Designing a minibinder against a bacterial 4,5-dioxygenase

An arginine in a loop was the most distinctive residue of this site on a bacterial 4,5-dioxygenase, met by both side chains and backbone of a 68-residue minibinder. All structures and binding effects described here were predicted by computer, and none was measured in a laboratory.

Target sequence: MNEPSSNNEPRRPVNTHKAYHAHVYFEQETLEFARQLCTEAGERFNLRVGRFHEKPVGPHPKWSCQISFGTADFDQLVPWLDEHRQGLSILIHGLTGNDLEDHTRYAYFLGDPVELDVSMFAAQ

Starting binder: EIYLTLEDYDKFYEETKKTGLYSAFLMLDAVMGPKEEVPYSEILEYFKEYNIEKYIKALEEFVKRVIQ

In silico complex, binder last:
Amino acid sequence: MNEPSSNNEPRRPVNTHKAYHAHVYFEQETLEFARQLCTEAGERFNLRVGRFHEKPVGPHPKWSCQISFGTADFDQLVPWLDEHRQGLSILIHGLTGNDLEDHTRYAYFLGDPVELDVSMFAAQ
Amino acid sequence: EIYLTLEDYDKFYEETKKTGLYSAFLMLDAVMGPKEEVPYSEILEYFKEYNIEKYIKALEEFVKRVIQ
């Protein structure tokens, strides 16, 4: 069987990892909303919320804030974020120790995708 | 008790950016959150909970250089 492979196969959010990061993307005009969204997520689910980066950092080409969570919170947090994000894009990715795979193979988006800069990971 | 400050946080970002260990920086970011400083013991405990050796090593080597 010699069928062509699709390079654009959609990534689906499945709960297969022990640890994850969610990155909520925002801009100056949506900063206050993003702050409220991330803070509520942290309080509602008892999760660590990072700092609000008002500049690109790492692979993220937009402003962002991260939420750390694990297997136990995935099924409640991810739908809650999708319901409450009001058009913001959110990256969900696994944390496996392989940064390149975490930000490619094990990554998916709620809302519009954001093109990550993964060049820093390819040199590993 | 040793604390890491926002200055240490920024230095760790620059170091992990150079080495490609960005996830180690994000683990520090998660523990630091909105705080201006956090005990190293709390940070190390969090890193050890995830148990990814290269991130733990990156943190430990960094702290040796900047805190002494």

That arginine, target R51, lay against binder L6 and Y9 and hydrogen bonded to the backbone of the binder loop at positions 33 to 35. Binder helix 2 met target H53, Q66 and D99, while helices 3 and 4 reached R48, L95 and G97. Each variant was made from the best design so far, called the baseline, and compared with it.

Y13E replaced a helix 1 tyrosine that rested on target V57 and hydrogen bonded to the backbone of G58. The variant was predicted to be a weaker binder than the baseline. Glutamate only grazed V57 and lost the hydrogen bond, and its charge probably suited this nonpolar spot poorly.

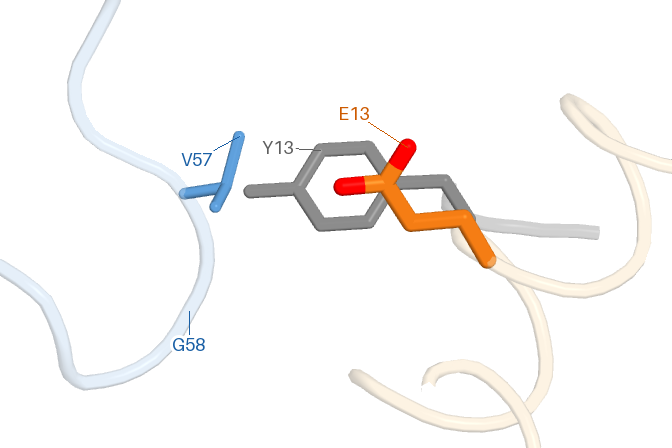
Y13E beside target V57 and G58, with the old side chain gray, the new one orange and target residues blue. Each close-up shows one of several predicted models, with close polar atoms joined by dashes; the text counts only contacts that most of the models share.

S23F and V31Y changed helix 2, where the serine hydrogen bonded to target D99 and the valine brushed R48. Predicted binding after these mutations was far weaker. The binder could not be placed reliably, so crowding by the new rings was only a guess, and neither could be blamed alone.

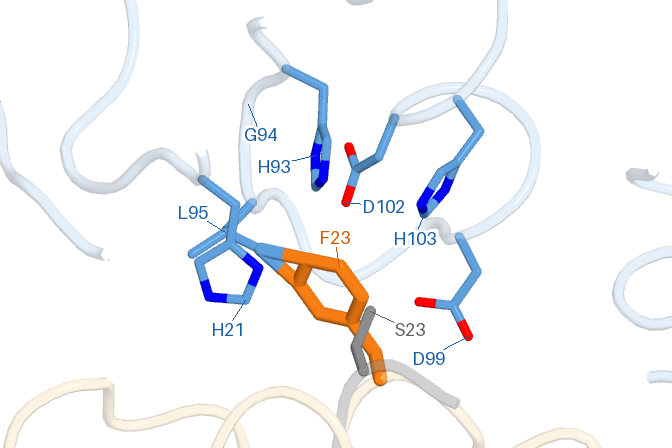
S23F among target residues including H21, L95, D99 and H103.

K54E reversed the charge of a helix 4 lysine that lay against target G97 and hydrogen bonded to its backbone. According to the prediction, it made the binder worse at holding the target. Glutamate found no lasting contact, plausibly because it could not donate that bond and was repelled by target D99.

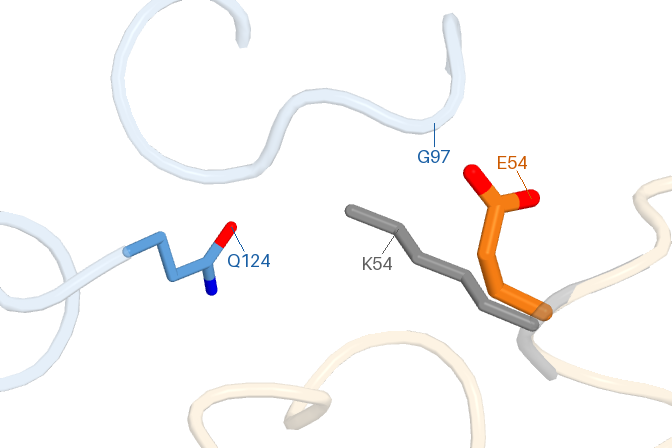
K54E with target G97 and Q124.

Y9E and V31L altered a helix 1 tyrosine lying on target R51 and the valine near R48. The pair was flagged as probably much looser than the baseline. Binder E9 and D10 formed salt bridges with R51 and L31 settled against R48, but binder G33 and P34 lost their backbone bonds to R51. The new charge pairs may have drawn the arginine away from the loop, though neither mutation was tested alone.

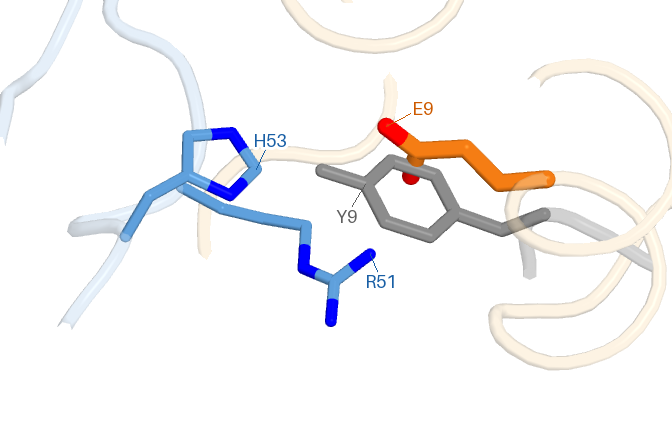
Y9E with target R51 and H53.

Y13I put a branched hydrocarbon in place of the tyrosine on target V57 and G58. This variant was a weaker binder than the baseline in the prediction. Isoleucine still packed against V57 but could not bond to G58. Together with Y13E, this suggested that the position needed tyrosine's reach and hydroxyl as well as nonpolar surface.

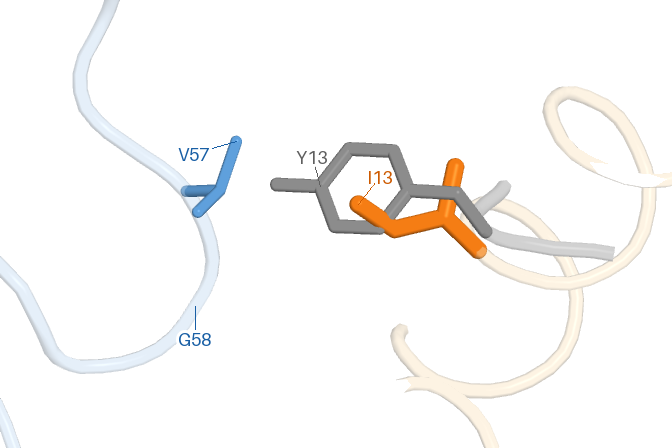
Y13I with target V57 and G58.

T16F enlarged a helix 1 threonine that had no stable contact with the target. Computed binding after T16F was weaker. Phenylalanine made no stable contact either, and interactions elsewhere disappeared, including binder Y22 with target M120. The effect was presumably indirect.

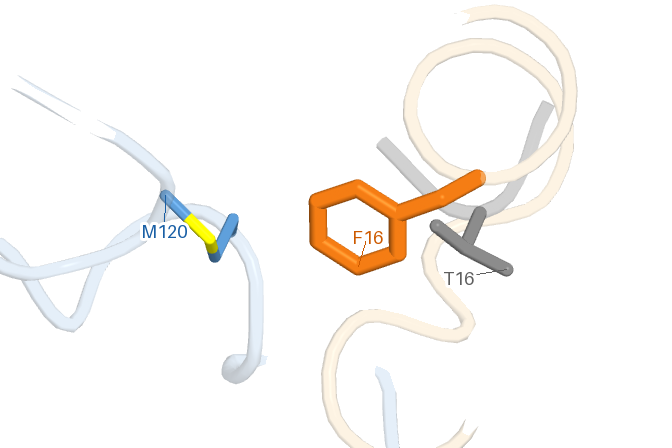
T16F with target M120.

A30G removed a helix 2 methyl group that rested on target R48. According to the prediction, it made the binder better at holding the target, and the variant became the baseline. Glycine lightly touched target R48, V49, G50, Q66 and S68. Binder F25 gained packing with V57, I52 with L95, and K54 a salt bridge with D99, although other contacts, such as L6 with R51, were lost. Glycine usually destabilizes a helix, but here its small size may have let the binder sit more favorably.

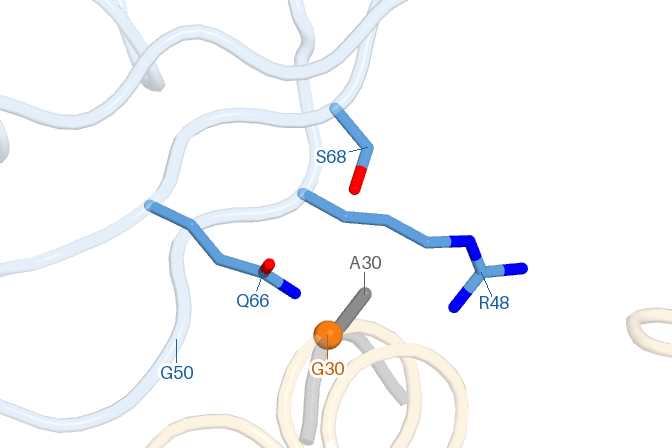
A30G with target R48, G50, Q66 and S68.

K35D reversed the charge of a loop lysine whose backbone bonded to target R51. It was flagged as probably indistinguishable from the baseline and was not kept. The bond persisted, as might be expected of a main-chain contact, and the negative charge added no salt bridge.

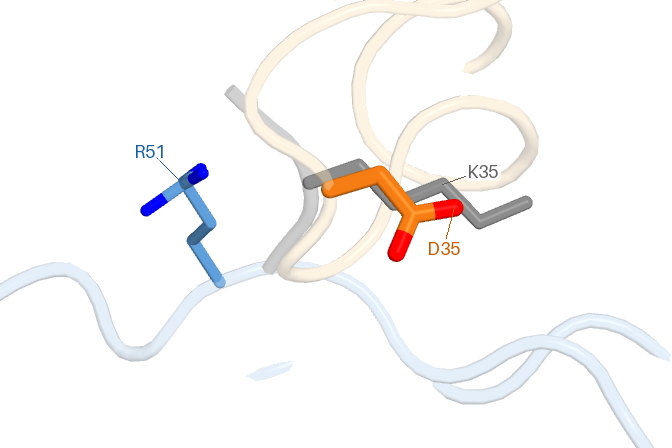
K35D with target R51.

G33V added a side chain to a loop glycine that also bonded to target R51 through its backbone. The variant was predicted to be a far weaker binder than the baseline. Valine pressed against target G50 and R51, but the backbone bonds from binder positions 33 and 34 vanished. The loop probably relied on glycine's size or flexibility to approach the arginine.

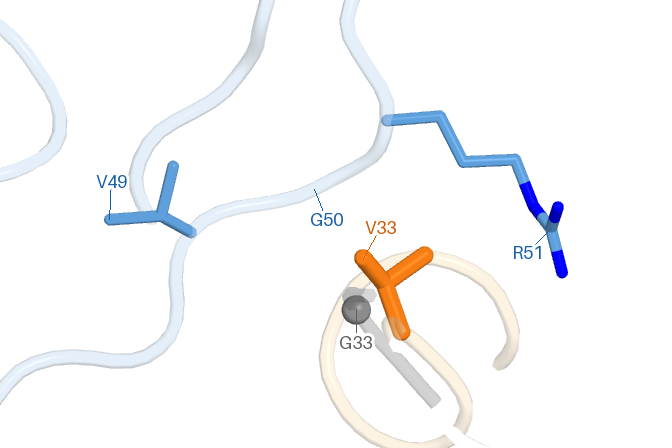
G33V with target V49, G50 and R51.

T16S and K35E changed the helix 1 threonine that lacked a steady partner and the loop lysine bonded to target R51. Modelled binding after these mutations was stronger, and both entered the baseline. Serine remained out of steady contact and glutamate kept the backbone bond, so the contacts did not explain the gain or assign it to either mutation.

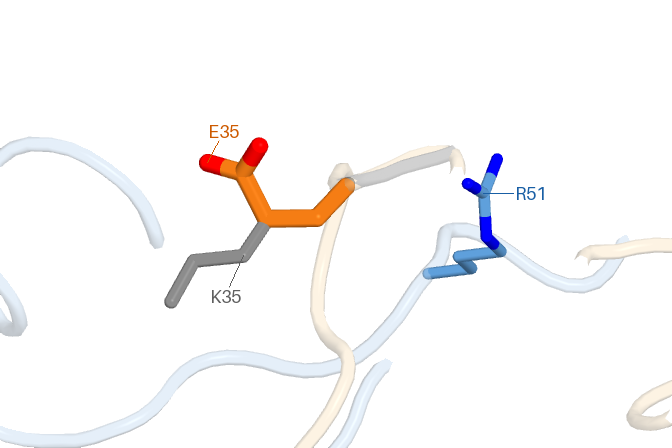
K35E with target R51.

M27H replaced a helix 2 methionine nestled against target L95. According to the prediction, it made the binder far worse at holding the target. Histidine hydrogen bonded to target D99 instead, while binder F25, L26 and D29 lost packing against V57, Q66 and G50, respectively. Trading a flexible nonpolar chain for a polar ring may have shifted the helix.

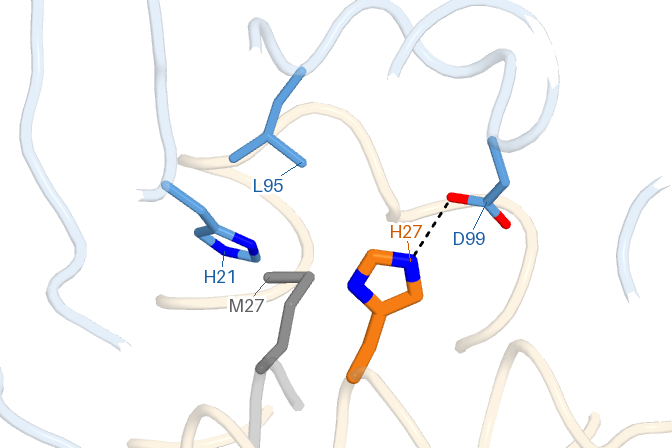
M27H with target H21, L95 and D99.

P34S exchanged the loop proline, another backbone partner of target R51. It was flagged as probably tighter than the baseline and was carried forward. Serine kept that bond, and binder Y55 lost its packing on target G97. A less constrained loop might have helped, but the contacts offered no clear explanation.

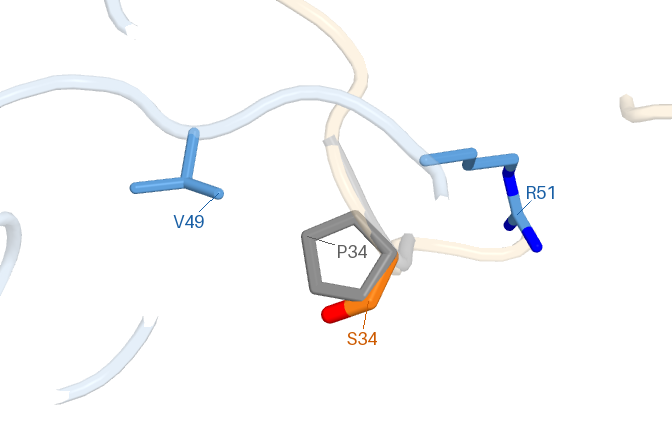
P34S with target V49 and R51.

E36W placed a large ring where a loop glutamate had skimmed target R51. The variant was computed to be a far weaker binder than the baseline. Tryptophan found no steady partner, binder S34 lost its bond to R51, and K54 stopped packing against target G97. Either the added bulk or the lost charge could have unsettled the loop.

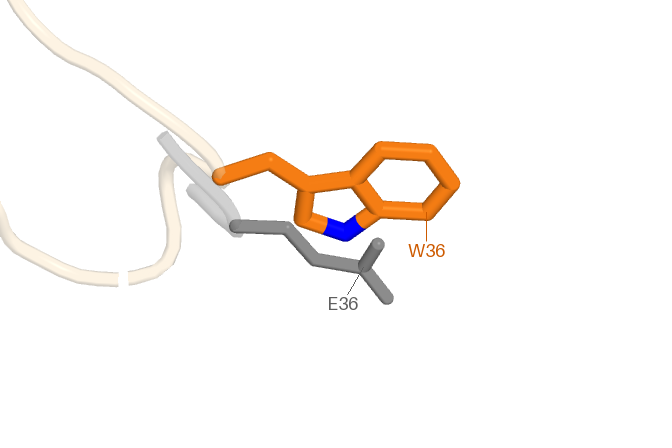
E36W, with no target residue close enough to be drawn.

G30T and I52N changed the helix 2 glycine near target R48 and Q66 and a loop isoleucine lying across L95, T96 and G97. Predicted binding after the pair was far weaker. No trustworthy arrangement of the complex emerged. Crowding at position 30 and lost nonpolar packing at 52 were both plausible causes.

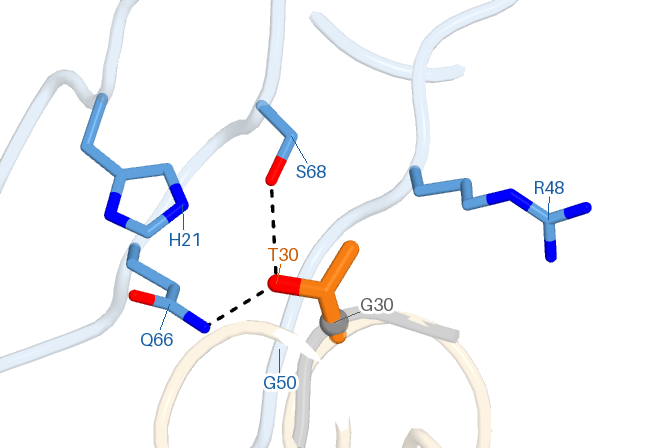
G30T with target H21, R48, G50, Q66 and S68.

F25A removed a helix 2 ring that covered target H53 and V57. According to the prediction, it made the binder much worse at holding the target. Alanine kept neither contact, and binder G33 lost its bond to R51. New contacts, including a salt bridge from binder D29 to R51, apparently could not make up for the ring.

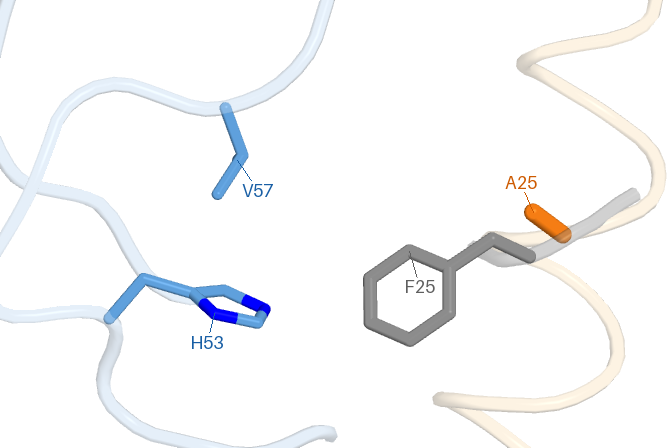
F25A with target H53 and V57.

E35N and I52V altered the loop glutamate whose backbone met target R51 and the isoleucine spanning L95 to G97. The pair was flagged as probably far looser than the baseline. Asparagine only grazed R51, valine only grazed G97, and binder S34 lost its bond to R51. Both patches had loosened, so either mutation could have been responsible.

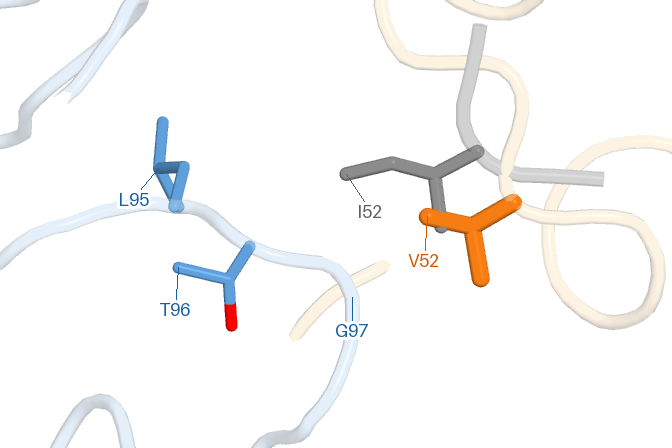
I52V with target L95, T96 and G97.

The best design carried T16S, A30G, P34S and K35E. It was predicted to bind far better than the starting binder, with a confidently modelled interface.

Final binder: EIYLTLEDYDKFYEESKKTGLYSAFLMLDGVMGSEEEVPYSEILEYFKEYNIEKYIKALEEFVKRVIQ

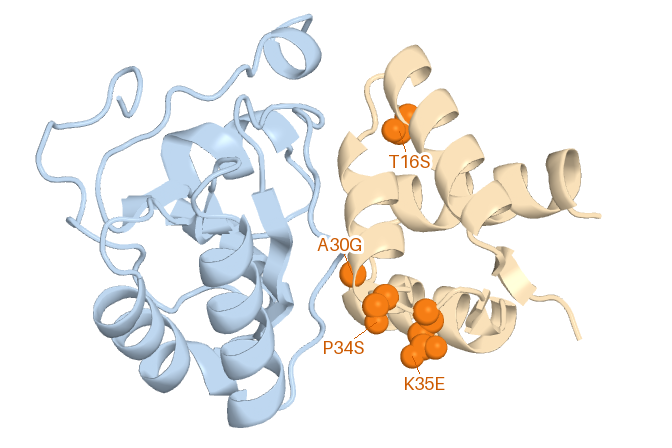
The final complex, with the target pale blue, the binder pale orange and side chains that differ from the start as orange spheres.

Overall, the predictions favored a binder that held target R51 with the backbone of positions 33 to 35, best as glycine, serine and glutamate, with Y9 alongside. They favored glycine at binder position 30, aromatic rings at 13 and 25 against target V57, nonpolar methionine at 27, and lysine at 54 facing target G97 and D99. Isoleucine at 52 appeared to suit target L95 to G97, although it was only changed in pairs. Binder Y22, L26, Y46 and Y50 supplied further packing, and S23, D29 and Y55 hydrogen bonds, but none was tested alone. The predictions disfavored bulky replacements at 16, 33 and 36, acids at 13 and 54, and new salt bridges or packing gained at the expense of the loop's backbone bonds to R51.